Nanobody recognition of a helical site on a VPS37 domain

A lone phenylalanine lies among the aliphatic and basic side chains of a helical site on the target, a VPS37 C-terminal domain-containing protein from Aphanomyces astaci. A 112-residue nanobody directed at this site was altered in successive trials, each made on and compared with the best design so far, the incumbent. All structures and binding effects were estimated by computation, and only experiments could confirm them.

Target sequence: MHVESNLGYEAQLAPLQSDVQSLKQQLHQAQESLHAKQTQQRQALVHFQAEPLVARVAQAADEADEASEEIAARFTNGEIDVSQFVTEFLPTRKLYHLRTTKVDRFTKP

Starting nanobody: EVQLVESGGGLVQAGGSLRLSCVASGIDIDLDLMAWYRQPPGNERDWVATILDDVTGYADSVKGRFTVSRDNAKNTLYLQMNSLEPEDTATYYCWDYFEEIWGQGTLVTVSS

Predicted starting complex, target first:
């Protein structure tokens, strides 16, 4: 009699204990999923907010390209010698390529 | 391994200034889109500022008071915060777009 009553209580408690553990795990998983989605949403908003900045960097790359053409014209016109041309042209050309690379990384996978 | 480590937070009176630093390793910040975010106590993380190349963008609430910059030789991102207000109290995080990682944060407390 008493042994059977104790087995009945244990049979009632074991499923409830299992349910509580399962619900706790589900809650933790849902909380982690929510935080991950919130992070993804914020990252997408930063990308969208960055579009004007990327466009301005692309414009700066075009300006560097034009500046390098002006340096080349000064060399062709005899206004600067080959040493000065190399000194001014190479950094300007590097800046153009660096900025173009930054824009490409952002706009292409 | 890519890591971002913020520093420079602390307690400051309203009207004061602080400069936050974010030292990056494992990435070249010159080639990346970097941002500052802040999380006020009990609230969500909010965008503060973004930098790509030498071009910057700011949240309206901090325009004219905060300046984001970087030092490529030290691979360090900065946030200069001037004219601080109690509403600027938050944990400040540096964030890297391409690796999608956060730093551990640095706490800024602005008292009245």
């Amino acid at each position: 009699m008493h042994v059977e009553s104790n087995l009945g209580y244990e049979a009632q408690l074991a499923p409830l204990q299992s349910d509580v553990q399962s619900l706790k795990q589900q809650l933790h998983q849902a909380q982690e999923s929510l935080h991950a989605k919130q992070t993804q949403q914020r990252q997408a908003l930063v990308h969208f907010q960055a579009e004007p900045l990327v466009a301005r960097v692309a414009q700066a790359a075009d300006e560097a390209d034009e500046a390098s053409e002006e340096i080349a014209a000064r060399f062709t016109n005899g206004e600067i010698d080959v040493s000065q041309f190399v000194t001014e042209f190479l950094p300007t050309r590097k800046l153009y390529h660096l900025r173009t690379t930054k824009v490409d990384r952002f706009t292409k996978p | 391994e890519v890591q971002l480590v913020e520093s420079g937070g602390g307690l400051v009176q309203a009207g004061g200034s602080l400069r936050l630093s974010c030292v990056a390793s494992g990435i070249d910040i010159d080639l990346d889109l970097m941002a500052w975010y802040r999380q006020p106590p009990g609230n969500e993380r909010d965008w503060v500022a973004t930098i790509l190349d030498d071009v910057t963008g700011y949240a309206d609430s901090v325009k004219g008071r905060f300046t984001v910059s970087r030092d490529n030789a030290k691979n360090t991102l900065y946030l200069q915060m001037n004219s601080l207000e109690p509403e600027d109290t938050a944990t400040y995080y540096c964030w890297d777009y391409f690796e999608e990682i956060w730093g551990q944060g640095t706490l800024v407390t602005v008292s009245s």

Numbering is sequential along each chain and follows no antibody scheme. At the start, the nanobody's CDR1 and CDR3 loops met the phenylalanine, target Phe106, while CDR2 lay over target Leu53, Val54 and Val57 and reached target Arg99 and Lys102. Framework residues covered target Val46 and Gln49.

1. D53E lengthened a CDR2 aspartate that packed against target Val57 and Lys102 and formed salt bridges with target Arg99 and Lys102. The predicted effect was strongly negative, and the incumbent stayed. No reliable binding pose emerged. Since the charge was unchanged, the extra methylene probably put the carboxylate out of register with its basic partners.

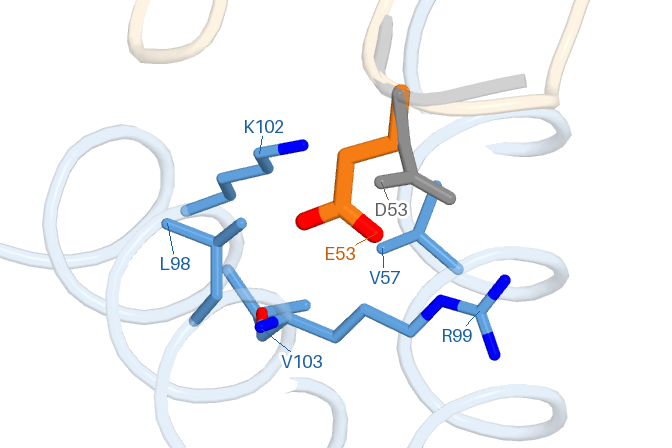
D53E laid onto the earlier pose, with the old side chain gray, the new one orange, and target residues including Val57, Arg99 and Lys102 blue. Dashes in these pictures mark polar contacts in a single prediction; the description keeps to bonds found in a majority of the models.

2. D32Q/Y97I replaced a CDR1 aspartate that grazed target Arg105 and a CDR3 tyrosine that rested on target Phe106. The pair was superior by the score and became the incumbent. Gln32 remained peripheral, and Ile97 packed against target Val46, a reasonable aliphatic match. Binder Leu52 also reached target Lys102, and binder Glu99 gained a salt bridge with target Arg105. Neither replacement could be credited alone.

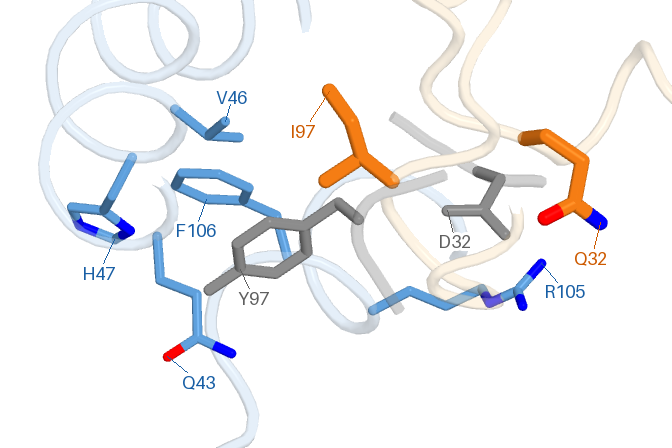
Y97I and D32Q with target Val46, His47, Arg105 and Phe106.

3. L31I/V55R changed a CDR1 leucine lying loosely by target Leu98, Lys102 and Arg105, and a CDR2 valine packed against target Leu53, Arg56 and Val57. The calculation heavily disfavored the variant, which was dropped. It had no dependable pose. A long cation beside target Arg56 was a plausible cause, although this trial could not separate the replacements.

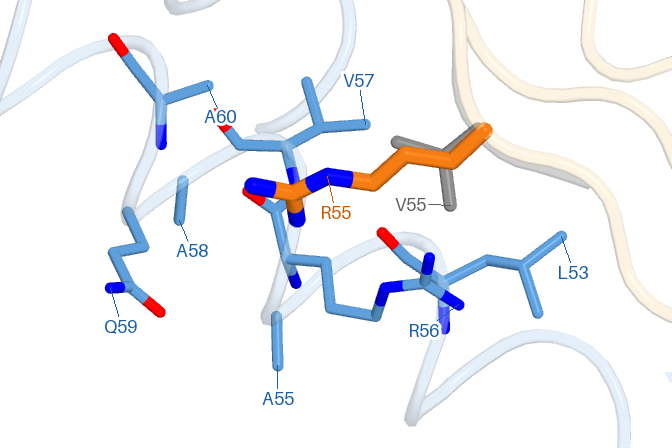
V55R laid onto the earlier pose, with target Leu53, Arg56 and Val57.

4. V55L/E100K altered the same valine, together with a CDR3 glutamate that had no steady contact with the target. This design was predicted to bind more tightly and took over as incumbent. Leu55 packed against target Arg56 and Val57, and the neighboring binder Thr56 gained a backbone hydrogen bond to that arginine, although binder Asp30 lost its salt bridge to target Lys102. Lys100 only brushed target Gln43. Leucine may have suited the nonpolar stem of the arginine, but the share of each replacement was unresolved.

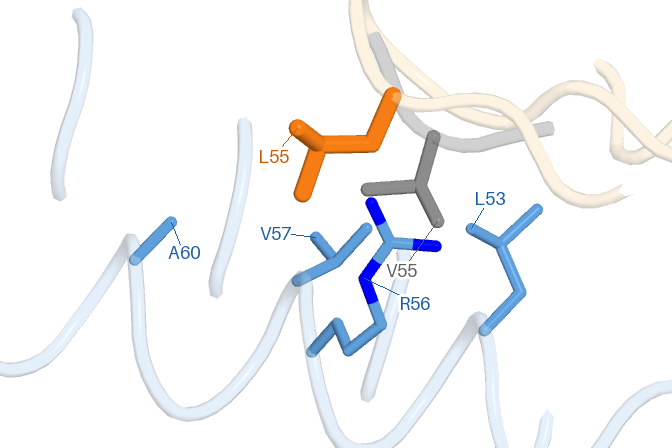
V55L with target Leu53, Arg56, Val57 and Ala60.

5. L31I/F98W replaced the leucine at the fringe of target Lys102 and Arg105, and a CDR3 phenylalanine lying against target Arg105 and Phe106. The score was essentially unchanged, so the incumbent was retained. Trp98 kept both partners and extended to target Lys102, while Ile31 stayed marginal. A larger aromatic ring was apparently acceptable here. The tolerance of Ile31 also pointed to V55R as the likelier problem in trial 3.

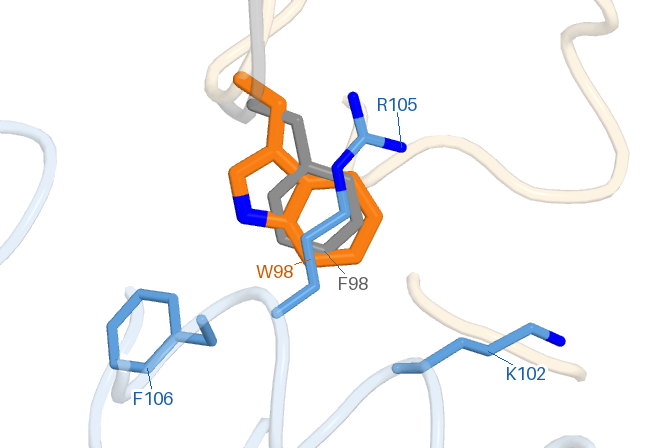
F98W with target Lys102, Arg105 and Phe106.

6. L31R put a positive charge in place of the leucine that skirted target Lys102 and Arg105. Predicted binding was much weaker, and the replacement was discarded. Arg31 made equally slight contact, but binder Asp53 lost its salt bridge to target Arg99. Repulsion from the basic cluster, which requires no close packing, may have unsettled the neighboring loop.

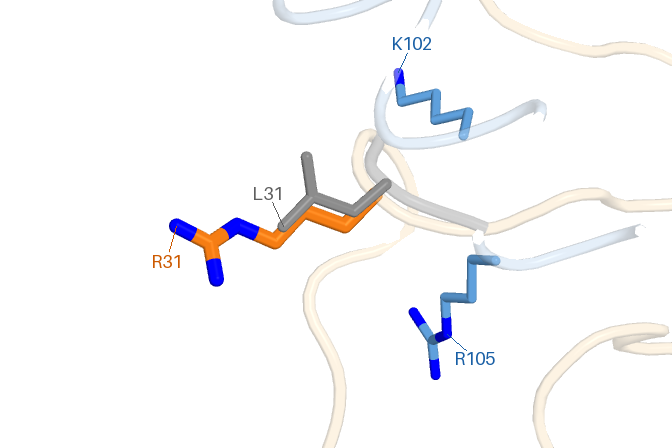
L31R with target Lys102 and Arg105.

7. Q32V exchanged the CDR1 glutamine, only lightly in touch with target Arg105, for a short, branched hydrophobe. The variant was far inferior by the score and was not kept. Val32 touched the arginine just as lightly, so the contacts did not explain the loss. Branching near the backbone might have changed the preferred shape of the loop.

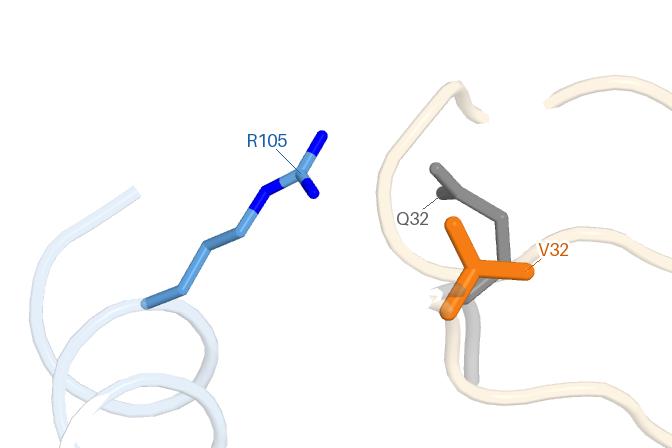
Q32V with target Arg105.

8. Q32D/L52F returned that glutamine at the edge of target Arg105 to aspartate and enlarged a CDR2 leucine packed against target Val54, Val57 and Lys102. The combination was expected to hurt binding considerably, leaving the incumbent in place. Phe52 added contact with target Leu53. Asp32 formed a salt bridge with target Arg105, but binder Glu99 lost its own. The two acids may have competed for the arginine, though the new ring could also have been responsible.

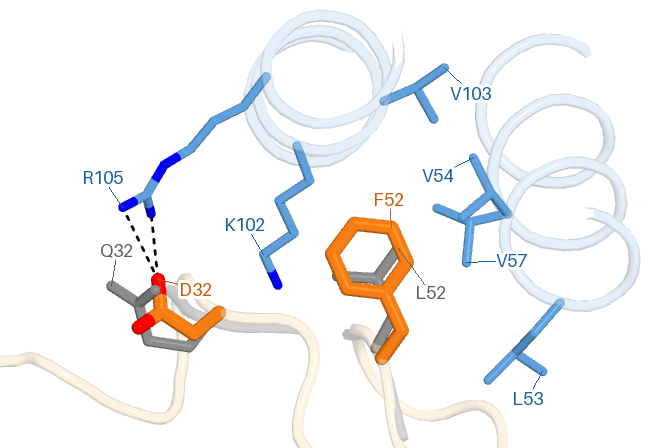
L52F and Q32D with target Leu53, Val54, Val57, Lys102 and Arg105.

9. K100L removed the charge of the CDR3 lysine that brushed target Gln43. The calculation disfavored it, and the lysine stayed. Leu100 engaged the glutamine no more closely, and framework Tyr37 of the binder ceased to pack against target Gln49. These small shifts offered no clear explanation, though a hydrophobe is generally ill suited to a largely exposed position.

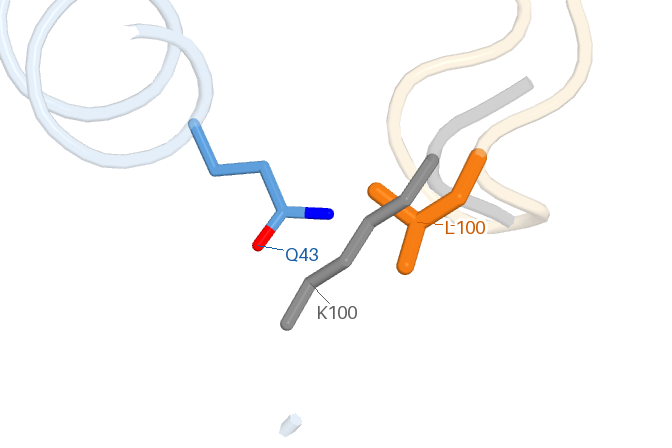
K100L with target Gln43.

10. I97Q made a polar residue of the CDR3 isoleucine, which by then sat only loosely near target Val46, Ala50 and Phe106. The predicted effect was positive, and the variant became the incumbent. Gln97 hydrogen-bonded to target His47 and packed against Phe106. Binder Leu33 gained packing on target Ala50 and binder Leu52 on target Leu53, while binder Asp54 gave up a salt bridge to target Arg99. Glutamine probably suited this mixed surface by offering an amide to the histidine while staying in reach of the phenyl ring.

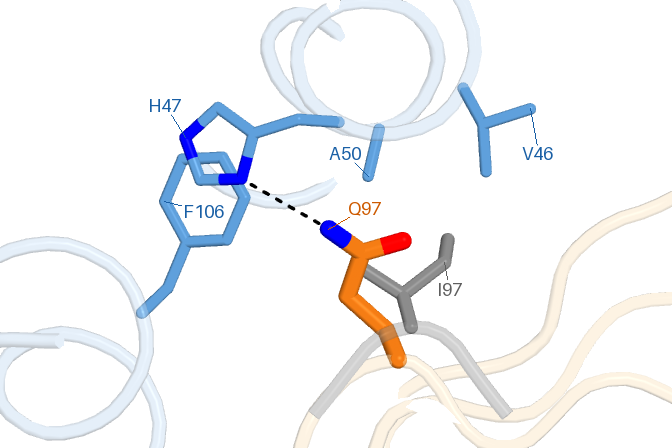
I97Q with target Val46, His47, Ala50 and Phe106.

11. T50K/F98V replaced a CDR2 threonine resting on target Leu53 and the phenylalanine that covered target Arg105 and Phe106. The design was predicted to bind far more weakly and was set aside. Lys50 formed a salt bridge with target Glu51, and Val98 retained only Phe106. Binder Tyr37 and Trp47 lost their packing on target Val46 and Gln49. The nanobody seemed to have shifted, gaining an ion pair at the expense of framework contact, but either replacement could have driven the change.

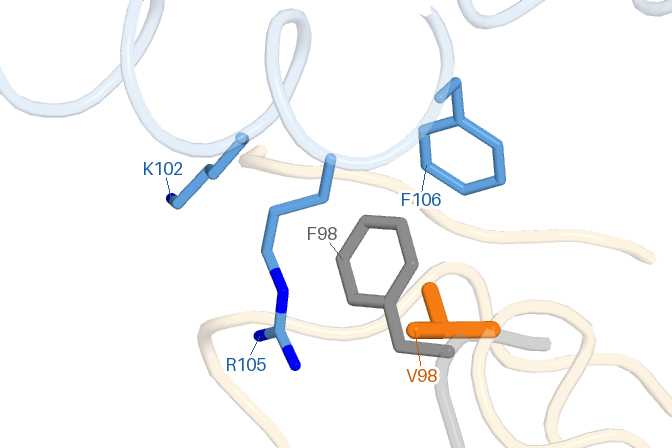
F98V with target Lys102, Arg105 and Phe106.

12. Q32D/Q97I changed two binder glutamines, one at the margin of target Arg105 and the other engaging target His47 and Phe106. By the score the result was markedly inferior, and both glutamines remained. Ile97 kept Phe106 but could not hydrogen-bond to the histidine. Asp32 again paired with Arg105. Undoing trial 10 presumably explained part of the loss, and its size, together with trial 8, suggested that Asp32 was also a liability despite its salt bridge.

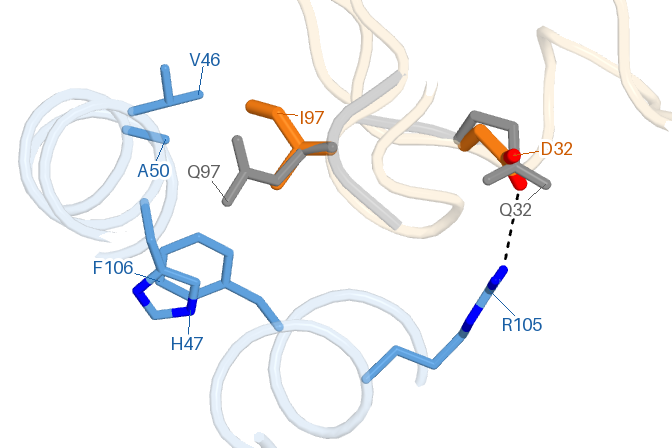
Q97I and Q32D with target Val46, His47, Arg105 and Phe106.

13. L52F/G57S enlarged two CDR2 residues, the leucine packed against target Leu53, Val54, Val57 and Lys102, and a glycine just within reach of target Leu53 and Arg56. The calculation showed no clear preference, and the incumbent stood. Phe52 had the same partners as leucine, and Ser57 remained peripheral. The nonpolar patch appeared to accept a ring, which cast further suspicion on Asp32 in trial 8.

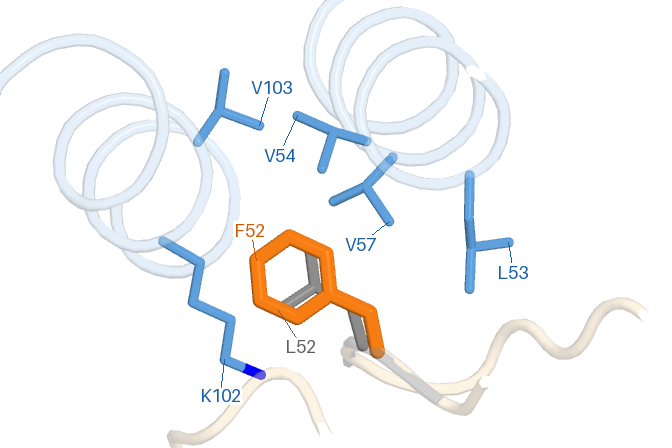
L52F with target Leu53, Val54, Val57 and Lys102.

14. L55V/F98N shortened the leucine lying on target Arg56 and Val57 and replaced the phenylalanine on target Arg105 and Phe106. A large negative effect was predicted, so neither was adopted. Val55 recovered its earlier contacts, but Asn98 scarcely met either partner of the old ring, and binder Gln97 lost its hydrogen bond to target His47. Weakened CDR3 packing was a likely cause, although the return to valine may have contributed.

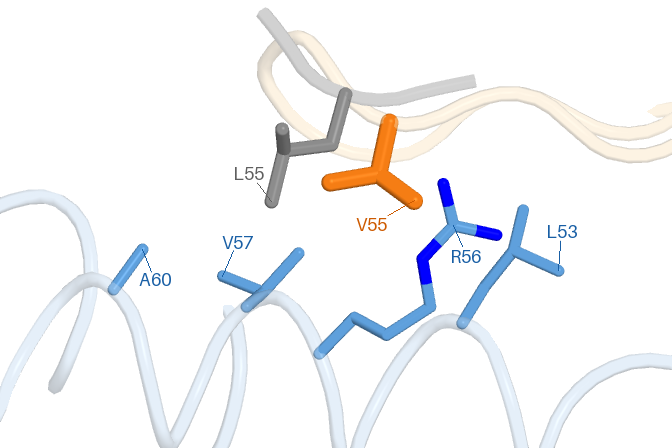
L55V with target Leu53, Arg56, Val57 and Ala60.

15. L33Y/E99S altered the CDR1 leucine packed against target Ala50 and Phe106, and the CDR3 glutamate paired with target Arg105. The variant was expected to hurt binding severely and was rejected. No trustworthy pose was obtained. Tyrosine may have been too bulky for the space between those target residues, and serine could not sustain a salt bridge. Either might have been enough.

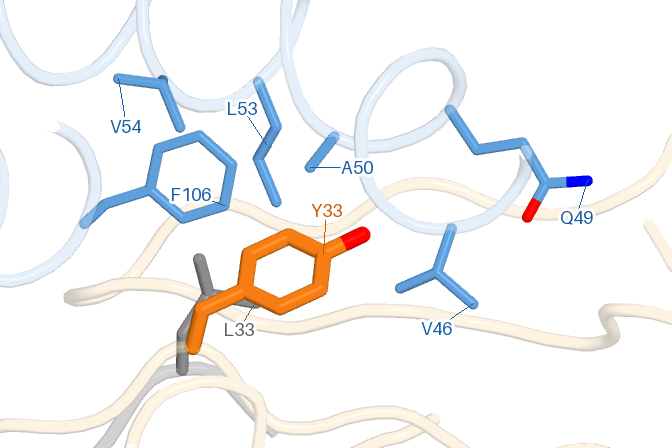
L33Y with target Val46, Ala50, Leu53 and Phe106.

16. L52D/Q97I replaced the leucine spanning target Leu53, Val54, Val57 and Lys102, and the glutamine engaging target His47 and Phe106. Weaker binding was predicted, and the incumbent was kept. Asp52 gained a salt bridge to Lys102 but left Leu53 and Val54, while Ile97 again lacked the hydrogen bond. Because Q97I by itself reversed an earlier gain, the loss could not be assigned to the aspartate.

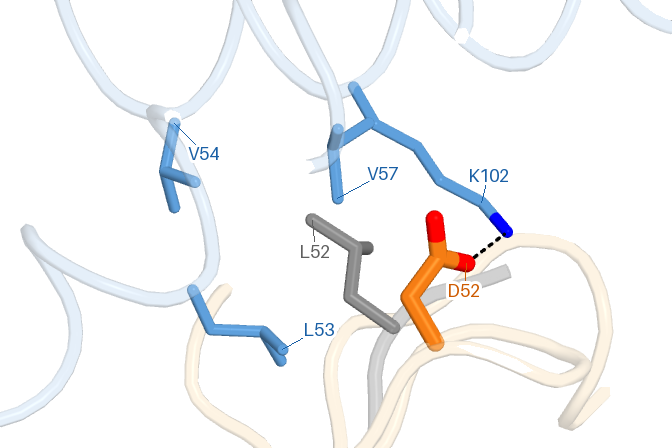
L52D with target Leu53, Val54, Val57 and Lys102.

17. F98E substituted an acid for the ring that lay against target Arg105 and Phe106. It was strongly disfavored by the calculation and went no further. Glu98 packed against the arginine without forming a salt bridge and lost Phe106. This single replacement supported the inference from the tryptophan, valine and asparagine variants that the position needed a broad aromatic face covering both residues.

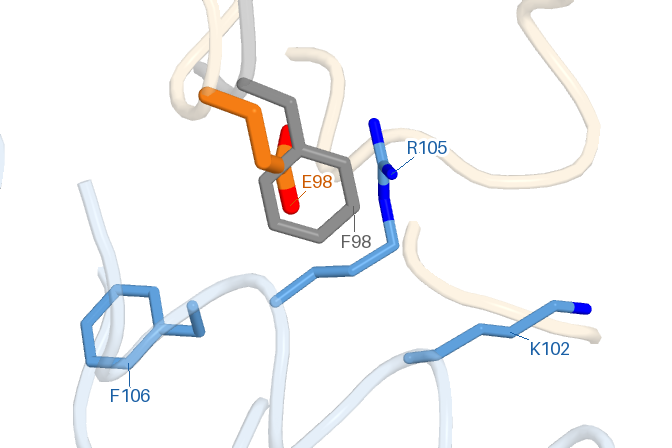
F98E with target Lys102, Arg105 and Phe106.

18. L52F/G57Y placed rings at the leucine on target Leu53, Val54, Val57 and Lys102, and at the glycine bordering target Leu53 and Arg56. The pair scored as greatly inferior and was not carried forward. Phe52 kept the leucine's partners, and Tyr57 packed against target Pro52 and Leu53. The design differed from that of trial 13 only at binder position 57, which implicated the tyrosine. Despite its added contact, its bulk may have hindered the seating of CDR2.

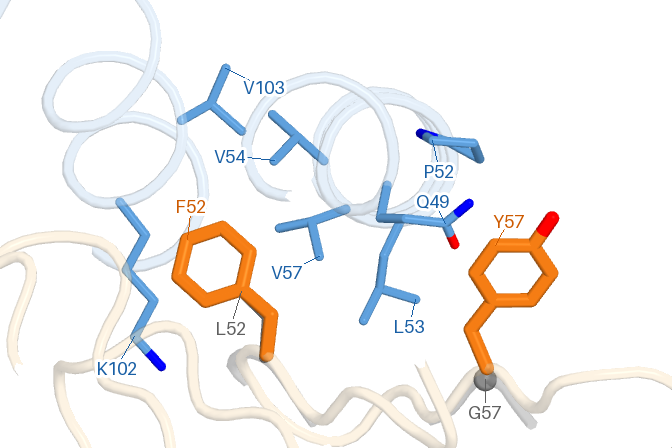
L52F and G57Y with target Pro52, Leu53, Val54, Val57 and Lys102.

The best design overall was that of trial 10, which carried D32Q/V55L/Y97Q/E100K relative to the start. It was far superior to the starting nanobody by the score, although its modelled interface was only moderately certain.

Final nanobody: EVQLVESGGGLVQAGGSLRLSCVASGIDIDLQLMAWYRQPPGNERDWVATILDDLTGYADSVKGRFTVSRDNAKNTLYLQMNSLEPEDTATYYCWDQFEKIWGQGTLVTVSS

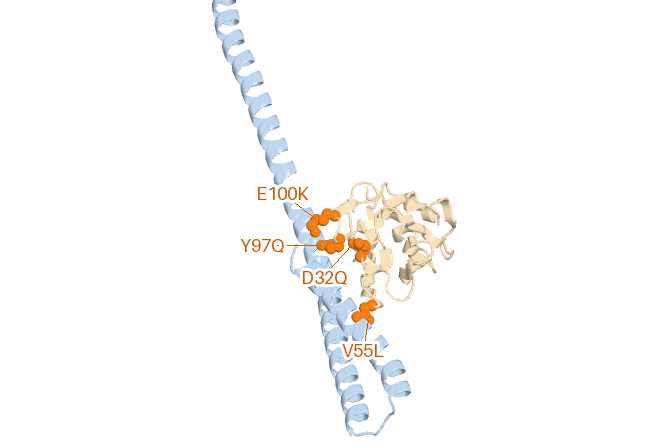
The final complex, with the target pale blue, the binder pale orange, and side chains that differ from the start shown as orange spheres.

The predictions favored a binder that covered the target's nonpolar surface and met its basic residues with precisely placed acids. Around target Phe106, this meant an aromatic residue at binder position 98, leucine at 33, and a glutamine at 97 that also hydrogen-bonded to target His47. Along target Leu53, Val54, Arg56 and Val57, it meant leucine or phenylalanine at binder position 52 and leucine at 55, with a small residue at 57. Binder Asp53 paired with target Arg99 and Lys102, and binder Glu99 with target Arg105. The binder's framework aromatics, never varied, covered target Val46 and Gln49. At the periphery, the calculation preferred glutamine at binder position 32 and lysine over leucine at 100.

The predictions argued against lengthening binder Asp53, losing the ring at 98, adding bulk at 57, or placing valine at 32. They also disfavored arginine at 31 and probably at 55, both near basic target residues. New salt bridges were a poor guide, since those made from binder positions 32, 50 and 52 all appeared in designs predicted to bind more weakly.